# Mutating a helical minibinder against a thioesterase domain

The target is a thioesterase domain-containing protein from Sphingomonadales: MSDRTNTGQPSNKQPTKFDPKSVHKFLGKIGHGGFLDMGFEGHGDDWVELSLNWREDLVADAKNGVLASSVVISLMDNACSIAIWNKVQEFRPQVTMDLRVDYLRPSPKGAKIFGRGICYHVTRRIGFVRGVAHNGDIDSPLAHVSGTFIRLPGGF

The starting binder is an 85-residue minibinder: HDDDEDEEIVEEIRELLRQAVALYREVVEAGRMTPEQREEFDRLREEIHRKLAEVRGPESFLIVSAYVRILLFIRIVIRKIVENQ

The two are predicted to dock like this:
Amino acid sequence: MSDRTNTGQPSNKQPTKFDPKSVHKFLGKIGHGGFLDMGFEGHGDDWVELSLNWREDLVADAKNGVLASSVVISLMDNACSIAIWNKVQEFRPQVTMDLRVDYLRPSPKGAKIFGRGICYHVTRRIGFVRGVAHNGDIDSPLAHVSGTFIRLPGGF
Amino acid sequence: HDDDEDEEIVEEIRELLRQAVALYREVVEAGRMTPEQREEFDRLREEIHRKLAEVRGPESFLIVSAYVRILLFIRIVIRKIVENQ
Repeated sequence: MSDRTNTGQPSNKQPTKFDPKSVHKFLGKIGHGGFLDMGFEGHGDDWVELSLNWREDLVADAKNGVLASSVVISLMDNACSIAIWNKVQEFRPQVTMDLRVDYLRPSPKGAKIFGRGICYHVTRRIGFVRGVAHNGDIDSPLAHVSGTFIRLPGGF
Repeated sequence: HDDDEDEEIVEEIRELLRQAVALYREVVEAGRMTPEQREEFDRLREEIHRKLAEVRGPESFLIVSAYVRILLFIRIVIRKIVENQ
């Protein structure tokens, strides 16, 4: 996220984890999901699968066409968050508490990648997830993911 | 303060999202989206984004960002449905 198109941005000087002057960082994270143009592949009882097409502008290693780690993280963050909604059948607002990504091998040049998020446990306040990034064969993963999300009140 | 002034904005975003989710459920149940539903969904999305820009407080912004993630997801699913109809 380089620029923001903001009219009337507030000048809030409060030094917190969420600095109001960092509004563009939140929009960039949200826009990162929209910018990536993720697709929906399917779901089961406790999992969802998203996809992301390979693009040159998402590459970190130009020589080998390897997608940036932040792209894989964003795919998995979204797939895992959605897996909780899928399991609970309620759209509660959720915030990533912890998401660990273990990279196993680089994404192949040109390959569409998939992220399967799995919700294996949920409490009133916390959703617990695992996930697998792959490029067509889930048994030959690109990355493994595990983490937790805080579940906020105000669901639908 | 900033979060106090944001309470009304956050509730407005929440209500707009509730309407978007209700619309999403209709589309999913029908397996298709009408032109009228598309216009309403686009209106809701635009209004939510406009109000998001007005949020000043850090806690309020965290909450609305979580709401916007729901919006992004339902848009992805709706797009899949529309592509298949």

The binder's third helix lies across the target's F40, I82, W85, F91 and P93, with the acidic D37 and D77 nearby. Its first helix meets the target's F91 and C-terminal F156.

All structures and binding effects here, however plausible, are predictions rather than measurements. Each variant is built on the best design so far, called the reference. Mutated positions always belong to the binder.

## 1. I70L + L72F

I70 rests against the target's W85, F91 and F156, while L72 has no stable contact. Where these mutations are made, predicted affinity falls sharply, and no reliable pose emerges. The aromatic pocket may need isoleucine's shape, but the added phenylalanine could also be responsible.

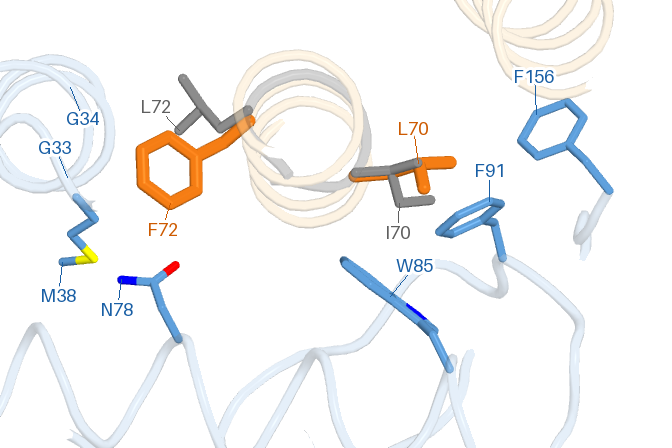
I70L + L72F on the earlier pose near target W85, F91 and F156, with old side chains gray, new ones orange and target residues blue. Only one of the repeated predictions is pictured each time, with dashes for its possible hydrogen bonds; the text counts only contacts that most of the models share.

## 2. I76M

I76 touches the target's M38, G39 and F40. In this variant, the predicted interaction is strengthened, and it becomes the reference. M76 keeps M38 and F40, although the binder's R79 loses its salt bridge to target D37. A flexible, unbranched chain may settle better into this hydrophobic patch.

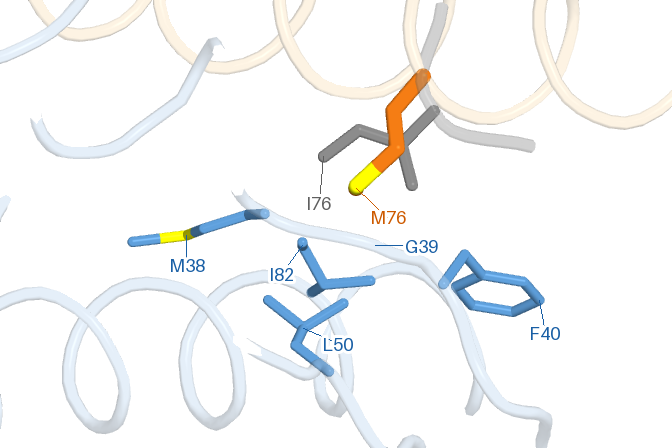
I76M beside target M38, G39, F40, L50 and I82.

## 3. Y24I + P58Y

Y24 lies against the target's F91, and P58 against its F18. The modelled bond is far weaker than in the reference, with no dependable pose. Losing an aromatic partner for F91 could explain this, as could replacing a compact proline with a large ring.

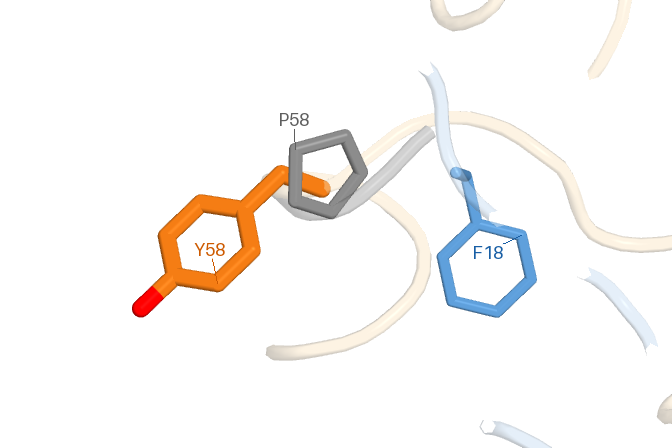
P58Y overlaid on the earlier pose near target F18.

## 4. Y24V + R25F

Y24 contacts the target's F91, and R25 hydrogen-bonds to the backbone of target F156. The predicted effect is strongly unfavorable. The binder shifts, V24 has no lasting contact, and F25 only grazes F91. Both variants lacking Y24 fare badly, suggesting that its ring matters, though neither isolates it.

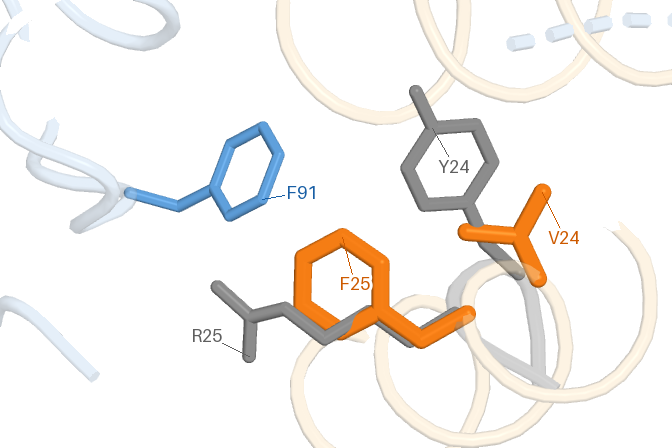
Y24V + R25F near target F91, with the old binder overlaid on the new pose.

## 5. Y67A

Y67 touches the target's P93 and F156. With alanine here, computed affinity drops steeply and the pose becomes uncertain. This single mutation shows the tyrosine's importance: a methyl group probably cannot fill the space between the proline and phenylalanine rings.

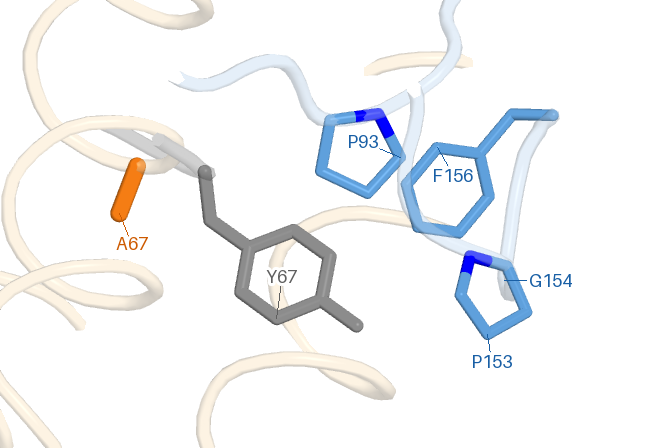
Y67A overlaid on the earlier pose near target P93, P153, G154 and F156.

## 6. R45S

R45, in the second helix, has no stable target contact. The predicted interaction is strengthened, making this the new reference. S45 does not engage the target either, but the binder's V77 and K80 gain contact with target F40, and R79 recovers its salt bridge to target D37. The effect appears indirect.

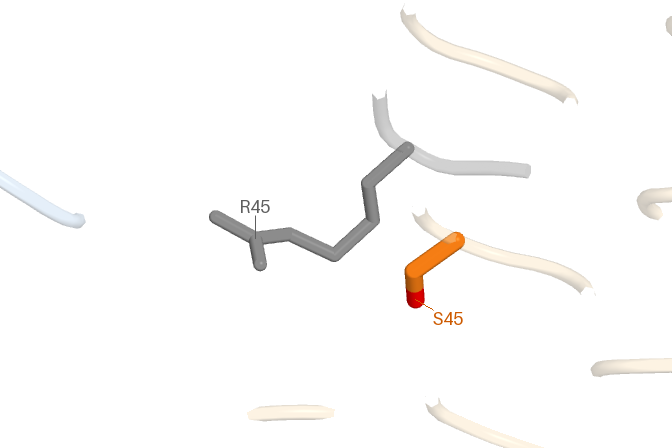
R45S, with no target residue close enough to draw.

## 7. H49N

H49 also lacks a steady partner on the target. The modelled bond is about as strong as in the reference, which is retained. The pose moves, but N49 finds no partner, so there seems little here to gain or lose.

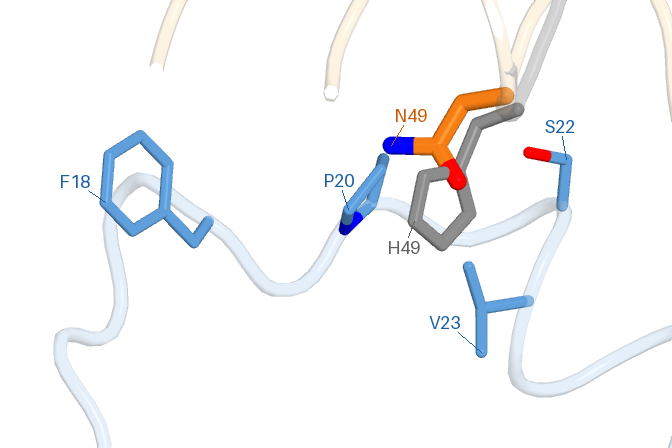
H49N near target F18, P20, S22 and V23, with the old binder overlaid on the new pose.

## 8. A66V + Y67R + R69I + M76K

A66 touches the target's P93, Y67 its P93 and F156, and M76 its M38, G39 and F40. R69 forms a salt bridge with target D77. The computed verdict is strongly unfavorable, without a credible pose. Two hydrophobic contacts become charged and a charge pair disappears. Losing Y67 might suffice, given variant 5.

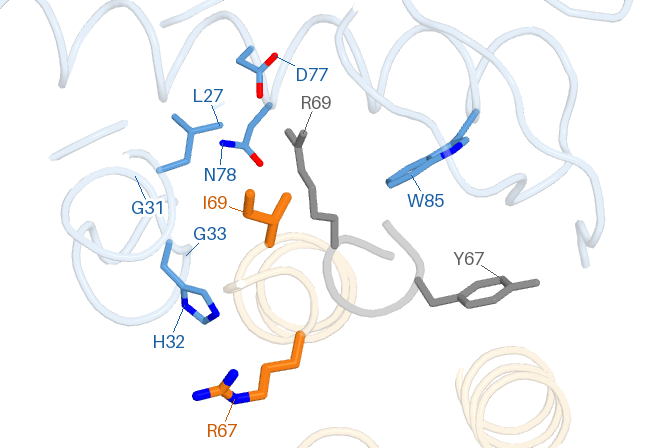
Y67R and R69I overlaid on the earlier pose near target H32, D77, N78 and W85.

## 9. V77I

V77 sits against the target's F40. Where isoleucine replaces it, predicted affinity is roughly preserved, and the reference stays. I77 keeps that contact, while the binder's K80 loses a hydrogen bond to the backbone of target E41. Either branched side chain seems adequate.

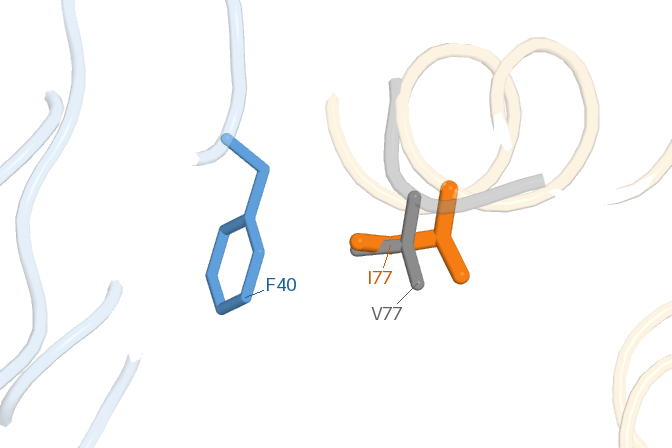
V77I beside target F40.

## 10. L17F + R69Q

L17 touches the target's F156, and R69 pairs with its D77. The predicted interaction is greatly weakened. F17 keeps F156, and Q69 contacts target W85 and hydrogen-bonds to N78 and S81. However, the pose shifts, and the binder's M76 leaves target G39 and F40. Neutral hydrogen bonds may be poor substitutes for the salt bridge.

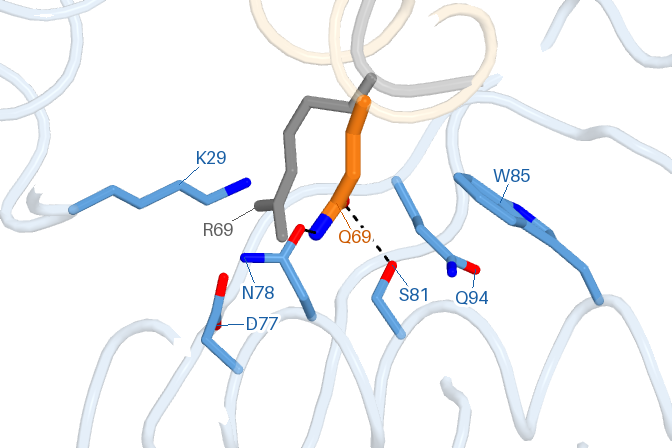
R69Q near target D77, N78, S81 and W85, with the old binder overlaid on the new pose.

## 11. L17F + F61L + L62A + L72I

L17 contacts the target's F156 and L62 its V95, while F61 and L72 have no steady partners. The modelled bond is about as strong as in the reference, which stands. In a shifted pose, F17 keeps F156, A62 loses V95 and I72 brushes target G34. The binder's M76 again leaves target G39 and F40, but R69 gains target W85. Since L17F is tolerated here, R69Q is the likelier cause of variant 10's decline.

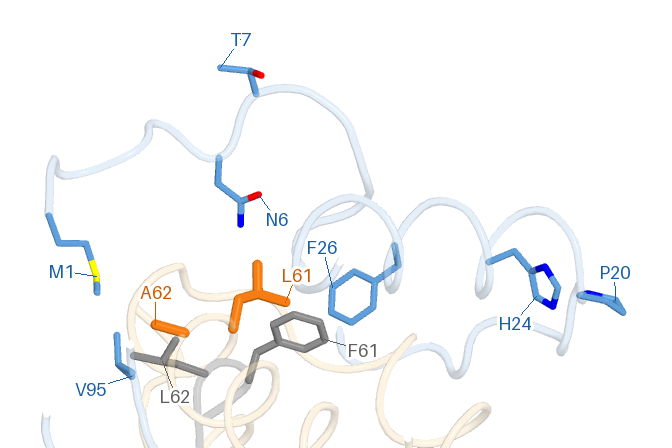
F61L and L62A near target P20, H24, F26 and V95.

## 12. F73Y + V77I

F73 nestles among the target's F40, I82, W85 and F91, and V77 touches its F40. The predicted effect is unfavorable. Both new residues keep these partners, but the binder's K80 loses target F40 and E41. V77I alone is neutral, which points to F73Y, whose hydroxyl probably suits this hydrophobic pocket poorly.

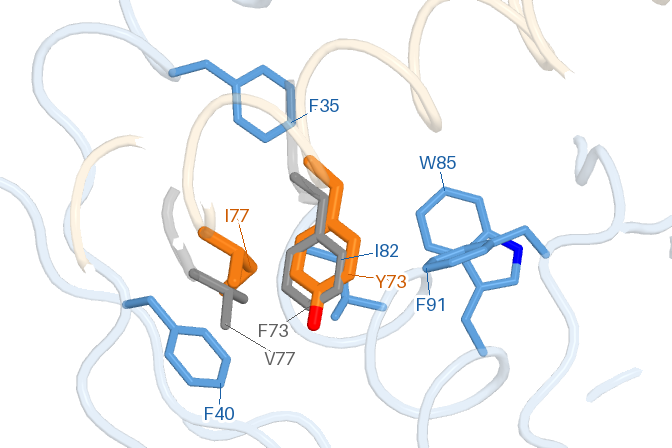
F73Y + V77I among target F35, F40, I82, W85 and F91.

## 13. L72N + V77I

L72 has no stable contact, and V77 meets the target's F40. With this pair, computed affinity climbs, and both mutations enter the reference. N72 reaches target H32, I77 keeps F40, and the binder's R69 gains target W85. Because V77I alone is neutral, asparagine probably supplies the benefit, perhaps by suiting the polar loop around H32.

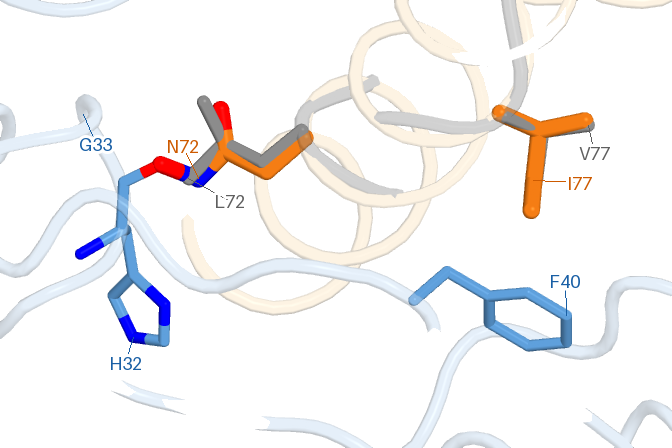
L72N + V77I near target H32, G33 and F40, with the old binder overlaid on the new pose.

## 14. R14T + A53G + F61L + K80F

R14 touches the target's G154 and F156, F61 its F26, and K80 its F40. R14 and K80 also hydrogen-bond to the backbone of G154 and F40 respectively, while A53 has no steady partner. The predicted interaction is weakened. T14 retains only F156, F80 skims F40, G53 skims target H24, and L61 meets target F18 and V23. The lost hydrogen bonds may matter, as may glycine's tendency to loosen a helix.

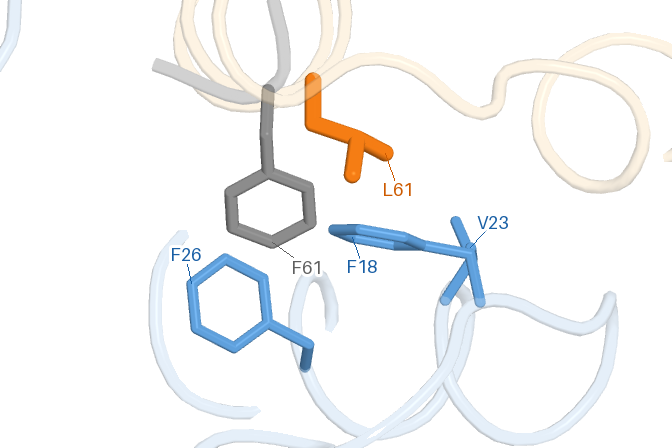
F61L near target F18, V23 and F26.

## 15. A53K + R69Y + I70F + R79W

A53 has no lasting contact. R69 pairs with the target's D77 and leans on its W85, I70 touches its W85, F91, P93 and F156, and R79 pairs with its D37. The modelled bond is far weaker than in the reference, and no convincing pose is found. Removing both salt bridges while crowding the interface with rings is a plausible cause, though no mutation can be singled out.

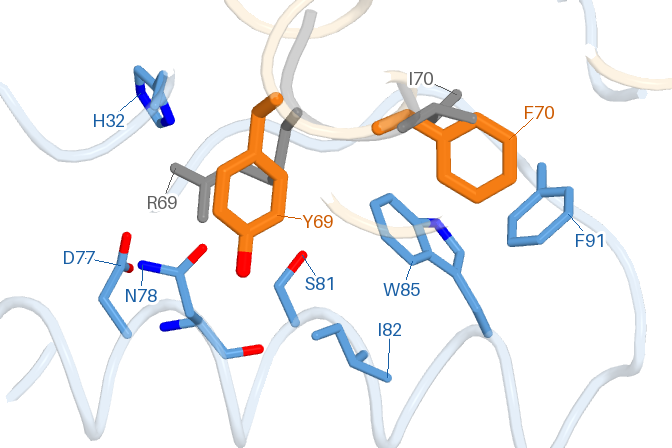
R69Y and I70F overlaid on the earlier pose near target D77, I82, W85 and F91.

## 16. D2N + E39A + A53E + F61Q

Of these binder residues, only F61 steadily touches the target, at F26. The predicted effect is favorable, and all four mutations join the reference. Q61 just reaches target H24, and the other three remain unengaged. The binder's R69 gains a hydrogen bond to the backbone of target Q94, but the contacts do not reveal which mutation helps.

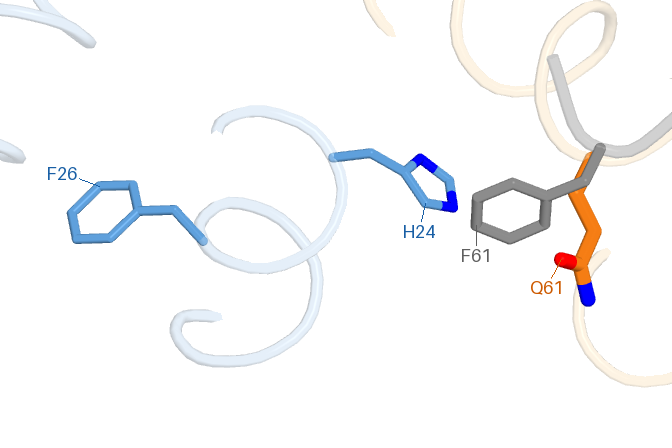
F61Q near target H24 and F26.

## 17. R75S

R75 makes glancing contact with the target's G33. Where serine replaces it, predicted affinity is about the same, so the reference is kept. The pose shifts and S75 brushes target L27, suggesting that this arginine contributes little.

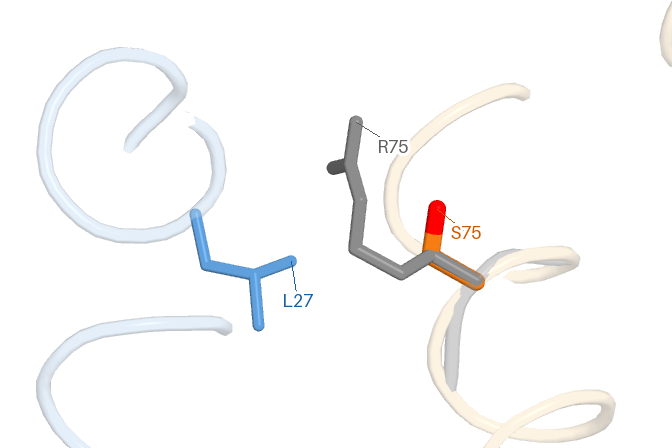
R75S near target L27, with the old binder overlaid on the new pose.

## The resulting design

Variant 16 is the best overall, with a confidently modelled interface and far better predicted binding than the start. It carries D2N + E39A + R45S + A53E + F61Q + L72N + I76M + V77I.

Its sequence is: HNDDEDEEIVEEIRELLRQAVALYREVVEAGRMTPEQRAEFDRLSEEIHRKLEEVRGPESQLIVSAYVRILNFIRMIIRKIVENQ

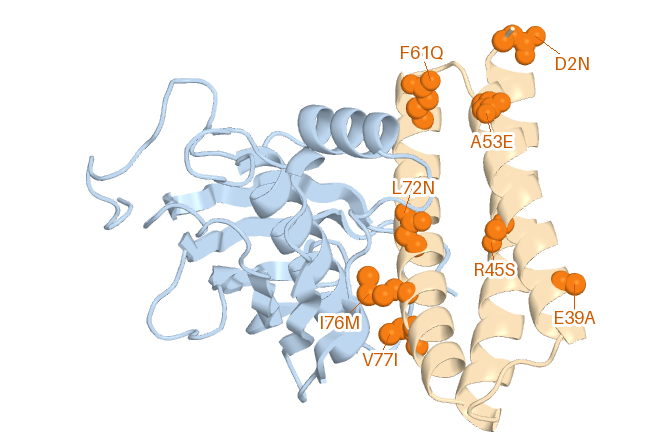
The final complex, with the target pale blue, the binder pale orange and side chains that differ from the start as orange spheres.

## What this target wants

The predictions favor a hydrophobic center on the binder's third helix. Y67 covers the target's P93 and F156, while I70 and F73 fit against its W85 and F91. Flexible M76 and branched valine or isoleucine at binder position 77 cover target F40. From the first helix, Y24 meets target F91, and a hydrophobic residue at 17 meets target F156.

Around this center, the models favor positive side chains: R69 for the target's D77 and, less firmly, R79 for its D37, with R25 and K80 reaching target backbone. Polar residues suit binder positions 45, 61 and 72, though their benefit may be indirect.

The clearest changes to avoid are shrinking Y67, adding a hydroxyl to F73 and removing R69's charge. Replacing Y24 or I70 also looks risky, although those mutations appear only in combinations.